# Designing a minibinder against a DUF1376 protein

The target is a DUF1376 domain-containing protein from Pseudomonadota.

Target sequence: MADLPEPLTPADCDLRDFQFMPLDVSRLRDSKLVSHVPPAQCFFAVILWCASWHQIPAASLPDDDIELARLAGFGFVVKEWKKVRSGALYGWMKCSDGRLYHPVVAEKAKDAWIAK

Starting binder: PDSEAVIFSIMARLLRRLVRRVARADGSPEARRLARQIFRELRRLERLAERVQRSGGATRRRRKRRLHRLLERIEQLFLRFLEAAQRIVPANQ

Computed backbone of the complex, before any changes:
Amino acid sequence: MADLPEPLTPADCDLRDFQFMPLDVSRLRDSKLVSHVPPAQCFFAVILWCASWHQIPAASLPDDDIELARLAGFGFVVKEWKKVRSGALYGWMKCSDGRLYHPVVAEKAKDAWIAK
Amino acid sequence: PDSEAVIFSIMARLLRRLVRRVARADGSPEARRLARQIFRELRRLERLAERVQRSGGATRRRRKRRLHRLLERIEQLFLRFLEAAQRIVPANQ
Repeated sequence: MADLPEPLTPADCDLRDFQFMPLDVSRLRDSKLVSHVPPAQCFFAVILWCASWHQIPAASLPDDDIELARLAGFGFVVKEWKKVRSGALYGWMKCSDGRLYHPVVAEKAKDAWIAK
Repeated sequence: PDSEAVIFSIMARLLRRLVRRVARADGSPEARRLARQIFRELRRLERLAERVQRSGGATRRRRKRRLHRLLERIEQLFLRFLEAAQRIVPANQ
């Protein structure tokens, strides 16, 4: 049995009717993302945060390069997606439902979900 | 085609869409000013990437170094833009 953490947002966490995703830019600027990830890959990381906001559960992504390439805007160019994957997925963790979660985005998603 | 130029072209298209969505929703004069700067620099990036694709040898290496410096500038503008907006409008679906 895999010893993976539980999903970081509720299974029914649906924020698709929320127009805005809050962003703590001071935390982003101080994070290891900006200091350790090349600029283009940092941008794709932000794109994936946005894509995850409207996933169900919110703040999650499928752990599948074909799906990730589509969500990151690469379409069918999976080979090029793989070249930026490591930086674009900086800070994401795999959970027991087989999906990837970002702790910071999940924190914001849970706050938004409670306010609904 | 050069792999980096392809990746940067994809980045430019997506960044333009994102910045446009956020600037339209935010309305802030600072955010709109930064958005205009980002659009100008993205046009420069796209033109330089095309020149990289059409060049070789030392010229190509020099142009790629310029491309990377331009990308660093765009990253800094983008961070300032996000700071002014403090929130993002995700894609519709």

Everything said here about structure and binding is computed, not measured.

## Helices 1 and 3

Binder E75, in helix 3, rests against target P39, and R87, in the C-terminal loop, lies on target F20. Gain, loss or no change from E75L with R87Y?

Prediction: No real change, so the starting binder remains the parent sequence. L75 adds target C42 and F43, and Y87 keeps F20, but binder P90 loses F20. Small effects may be cancelling.

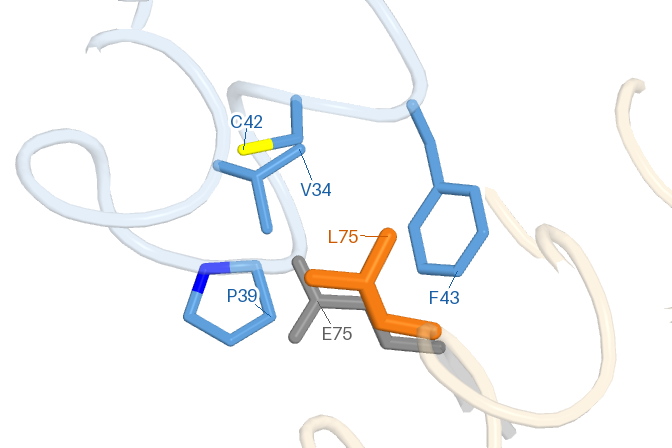
E75L near target P39, C42 and F43, with the old side chain gray, the new one orange and target residues blue. These views use one predicted model apiece and draw its polar contacts as dashes; the text follows the consensus of the predictions, so the two can differ.

Binder L18, in helix 1, grazes target F43, V46, I47 and C50. E83, in helix 3, touches target V25 and forms a salt bridge with R29. How do L18V and E83K look for binding?

Prediction: Poor; binding deteriorates sharply. V18 only brushes I47, while K83 keeps V25 but brings a positive charge near R29. Repulsion, a shortened hydrophobic side chain or both could be responsible.

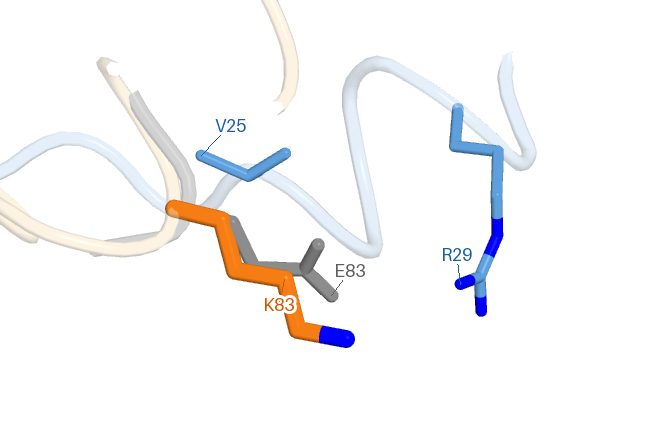
E83K beside target V25 and R29.

Binder L71, in helix 3, sits against target P39 and A40. Is L71F an upgrade when paired with L18Q, at that lightly touching leucine?

Prediction: No, a large downgrade. F71 keeps both partners, but Q18 makes no lasting contact. Binder M11 also loses target A40, and F78 loses target V46. L18 may support the surrounding packing, although neither of its replacements is tested alone.

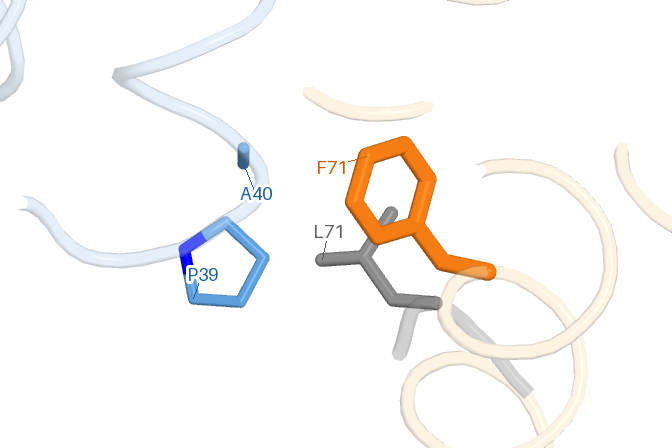
L71F beside target P39 and A40.

Binder I7, in helix 1, nestles against target F44, F74 and V84. Does a candidate with I7K and E83K, at the salt bridge, hold the target more tightly?

Prediction: Seemingly not; its grip loosens greatly. K7 loses F74, and K83 hardly reaches V25, with no bridge to R29. Placing a charge in a hydrophobic patch is probably costly, but E83K may contribute too.

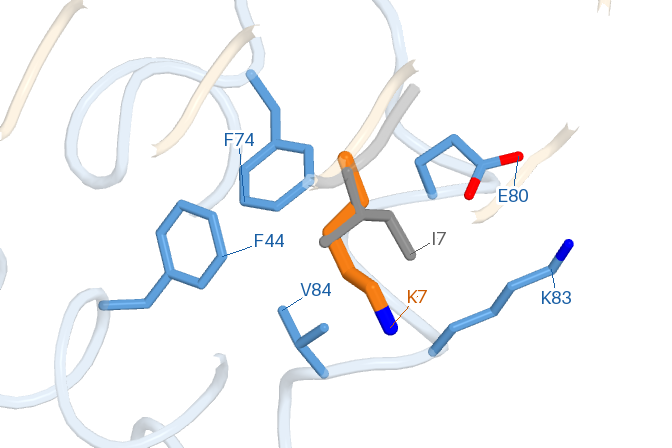
I7K among target F44, F74 and V84.

## The C-terminal loop and the polar contacts

Binder P90, in the loop, contacts target F20, M21, C50, W53 and H54. Suppose we introduce P90L: what happens to binding?

Prediction: Binding increases, and this candidate becomes the parent sequence. L90 trades F20 for target Q19, touching it and forming a backbone-to-backbone hydrogen bond. Binder N92 also hydrogen-bonds to Q19. Unlike proline, leucine has a backbone NH and more freedom to turn, which plausibly helps the loop pair with the target while keeping a hydrophobic anchor.

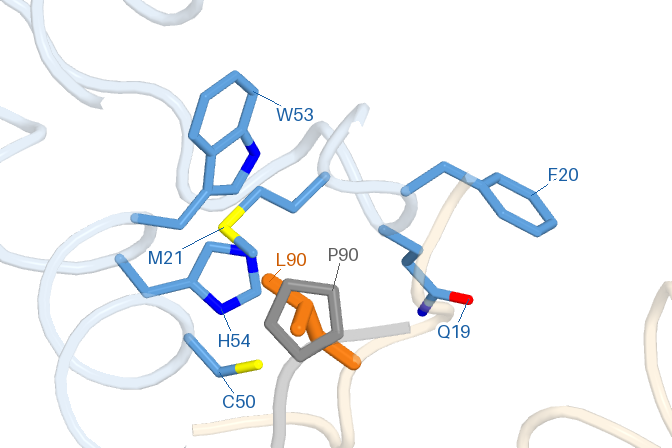
P90L among target Q19, M21, C50, W53 and H54.

Binder E83 still touches target V25 and pairs with R29. Gain, loss or no change from E83Q?

Prediction: Essentially no change, and E83 stays. Q83 keeps V25 and hydrogen-bonds to R29. A neutral partner apparently suffices, so any harm from lysine probably goes beyond simply removing the negative charge.

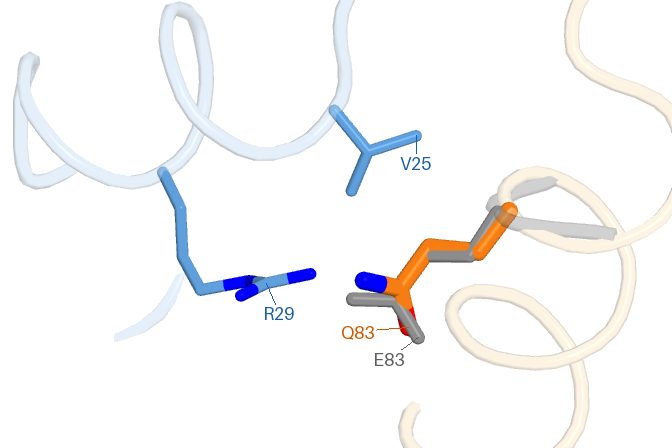
E83Q beside target V25 and R29.

Binder S3, in helix 1, hydrogen-bonds to target E80 and K83, while L90 holds target Q19 and the patch around W53. How do S3T and L90P look for binding?

Prediction: Poor; binding deteriorates. T3 touches both partners but bonds only to K83. P90 regains target F20, but the hydrogen bonds from binder positions 90 and 92 to Q19 disappear. Undoing the earlier gain is the likely cause, though S3T may share the blame.

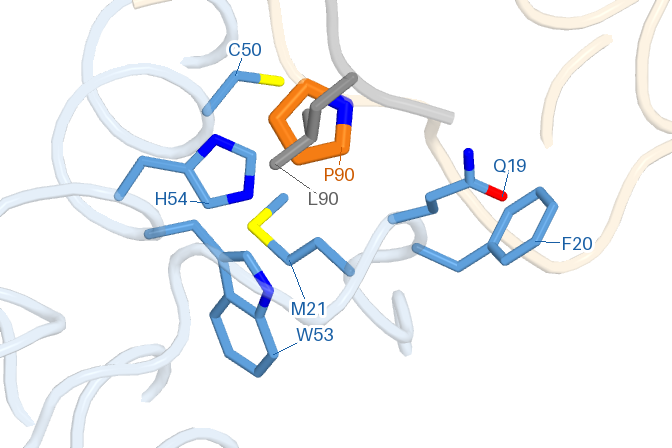
L90P among target Q19, F20, M21 and W53.

## Nonpolar contacts in the helices and loop

In the parent sequence, L71 contacts only target P39. Is L71A an upgrade?

Prediction: No, more of a sidegrade, and L71 stays. A71 scarcely reaches P39, suggesting that this contact contributes little.

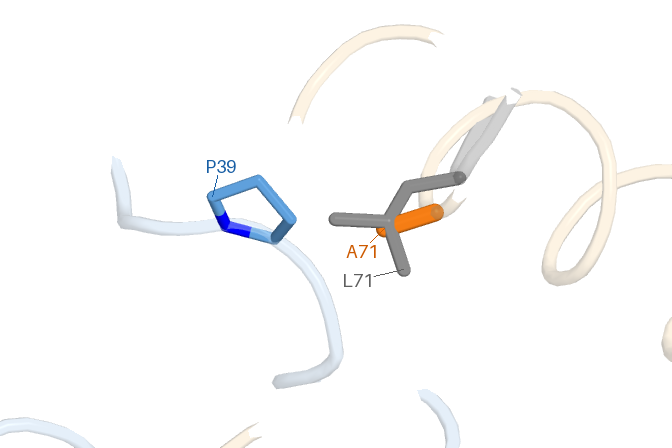
L71A beside target P39.

Binder E75 rests on target P39. I88, in the loop, lies against target L23 and C50 and forms a backbone hydrogen bond with M21. Does the candidate with E75A and I88K hold on more tightly?

Prediction: Seemingly not; its grip loosens. A75 only skims P39, and K88 has no stable contact, even through its backbone. A hydrophobic side chain at 88 may hold the backbone in place for bonding, but the two mutations cannot be separated here.

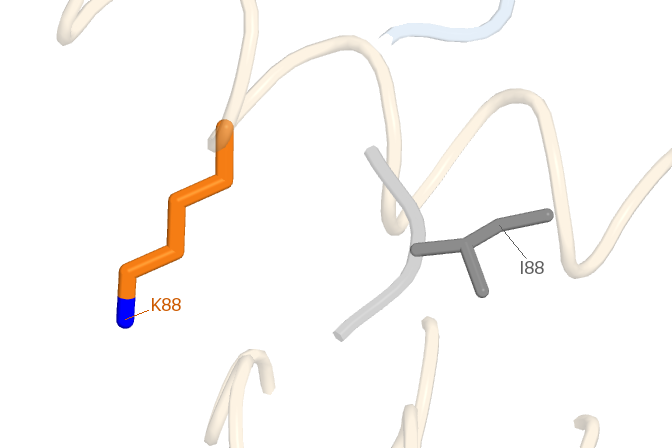
I88K, with the old binder overlaid on the new pose and no target residue near enough to draw.

Binder I7 now contacts target F44 and V84, and F78, in helix 3, meets target F43 and V46. What happens to binding if we introduce I7L and F78M?

Prediction: Binding decreases. L7 adds target F74, but M78 loses V46, and binder F8 loses target A40. Flexible methionine may fill the space less well than an aromatic ring, or leucine may shift helix 1.

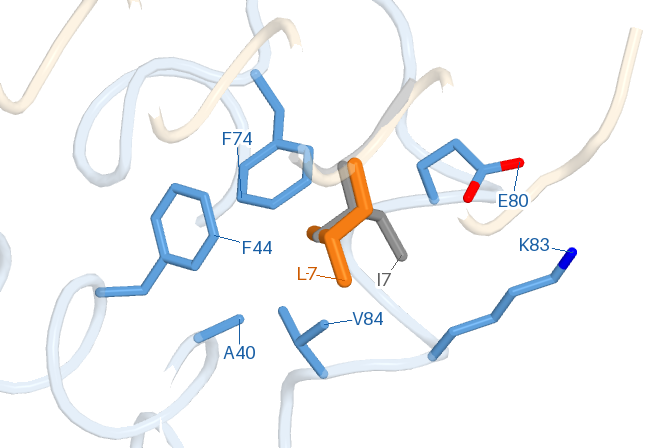
I7L among target F44, F74 and V84.

Binder E75 sits on target P39, and V89, in the loop, touches target F20. Gain, loss or no change from E75L with V89A?

Prediction: Gain, and this is the new parent sequence. L75 keeps P39 and adds target C42. A89 keeps F20, and binder A25 regains it. Leucine plausibly suits the nonpolar surface, and alanine may let the loop settle. E75L brought no gain alongside R87Y in the starting binder, so neither mutation earns sole credit.

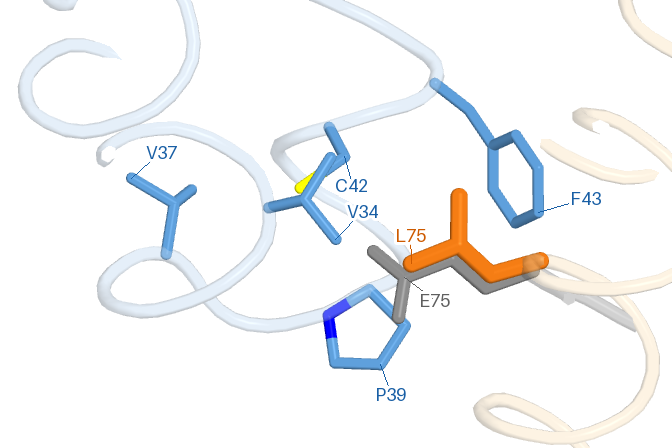
E75L near target V34, P39, C42 and F43.

## Helix 1 and the contacts around F20 and P39

In helix 1, binder I10 contacts target F44 and F74, and L14 contacts target F44 and G73. How do I10V and L14Q look for binding?

Prediction: Unremarkable, with binding about unchanged, so neither is kept. V10 adds G73, Q14 exchanges F44 for target I47, and binder I7 loses F44. This patch seems able to accommodate some rearrangement.

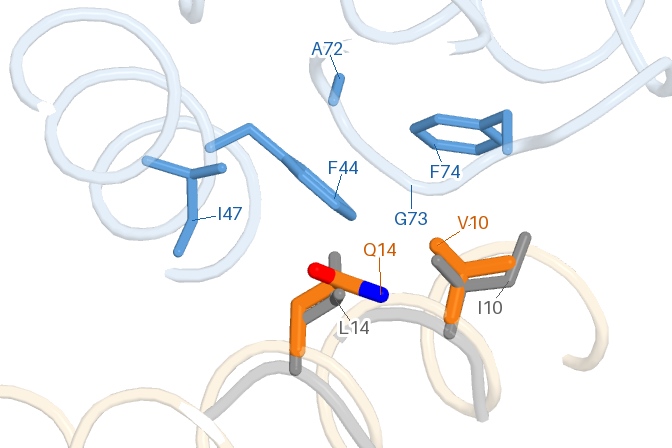
I10V and L14Q near target F44, I47, G73 and F74.

Binder S3 hydrogen-bonds to target E80 and K83. Is S3A an upgrade?

Prediction: No, another sidegrade, and S3 stays. A3 still touches K83 but loses both bonds. Near the end of a helix, water may readily replace them.

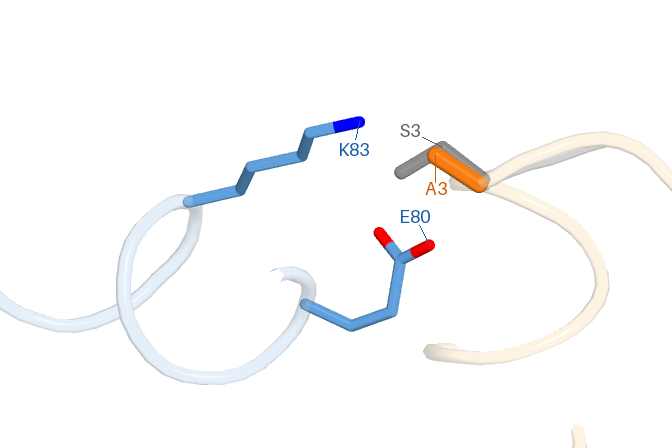
S3A beside target E80 and K83.

Binder I88 holds target M21, L23 and C50, and A89 touches target F20. Does a candidate with I88Q and A89L grip more tightly?

Prediction: Seemingly not; its grip loosens greatly. Neither new residue keeps a lasting contact, and binder A25 and R87 lose F20. A new hydrogen bond from binder Q86 to the backbone of target L23 does not compensate. As with lysine, a polar residue at 88 may unseat the loop, and extra bulk at 89 could add to the damage.

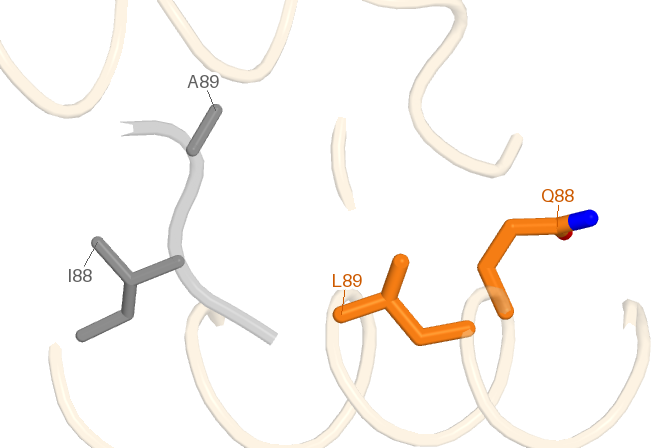
I88Q and A89L, with the old binder overlaid on the new pose and no target residue near enough to draw.

Binder L14 lies against target F44 and G73. Suppose we introduce L14Q alone: what happens?

Prediction: Binding stays roughly put, and L14 remains. Q14 again contacts target I47 and G73. Glutamine may pack through its methylene groups while its amide reaches water.

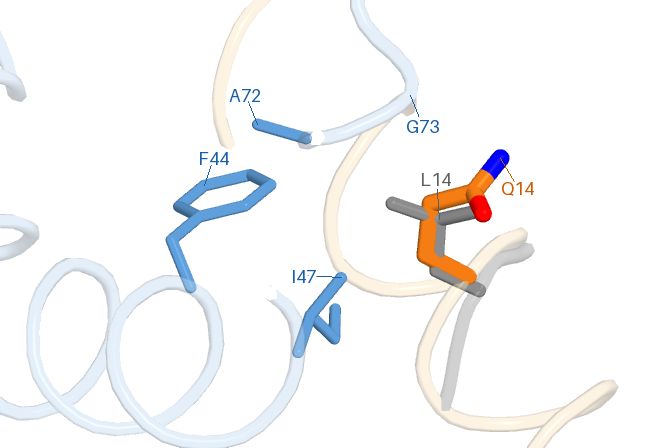
L14Q near target F44, I47 and G73.

Binder E72, in helix 3, touches target P39. Gain, loss or no change from E72Q?

Prediction: No appreciable change, and E72 stays. The similarly shaped Q72 keeps P39, so this contact probably needs no charge.

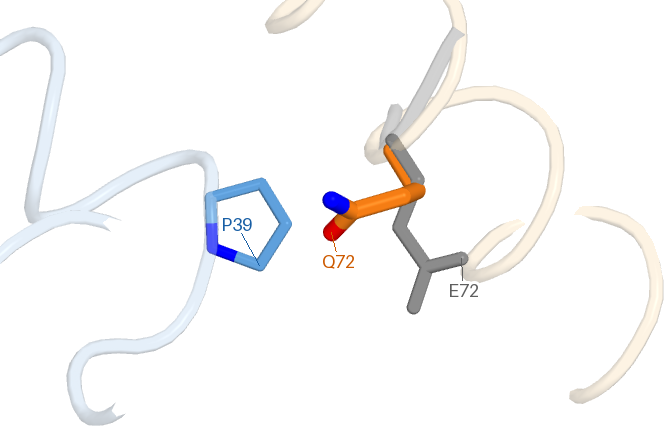
E72Q beside target P39.

## What the target wants

The best design overall carries E75L, V89A and P90L, and is predicted to bind better than the starting binder.

Final binder: PDSEAVIFSIMARLLRRLVRRVARADGSPEARRLARQIFRELRRLERLAERVQRSGGATRRRRKRRLHRLLERILQLFLRFLEAAQRIALANQ

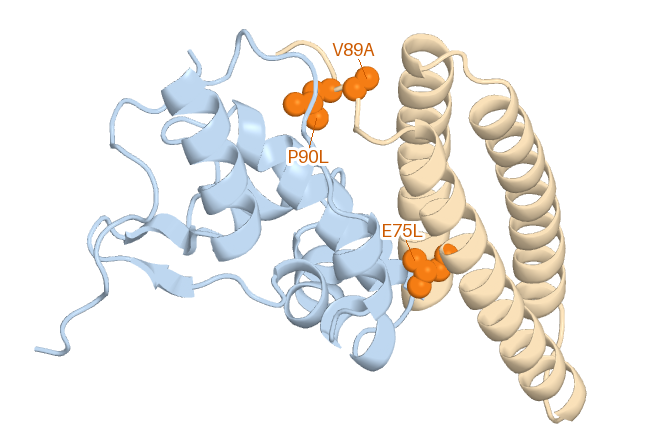
The final complex, with the target pale blue, the binder pale orange and side chains that differ from the start as orange spheres.

The predictions favor a hydrophobic loop whose backbone can pair with the target. Binder L90, the one gain isolated by a single mutation, bonds to target Q19 and rests on M21, C50, W53 and H54. Binder I88 bonds to target M21 and covers L23 and C50, with a small residue at 89 against F20.

Along the helices, they favor nonpolar side chains: binder I7 on target F44 and V84, M11 on A40, F43 and F44, L75 on P39 and C42, and aromatic F78 on F43 and V46. Binder position 83 can offer target R29 either glutamate or glutamine. Binder positions 3, 10, 14, 71 and 72 tolerate some variation.

The predictions disfavor proline at binder position 90. They also caution against lysine at 7 or 83, polar residues at 88, leucine at 89, and replacing L18 or F78, though these warnings all come from paired mutations.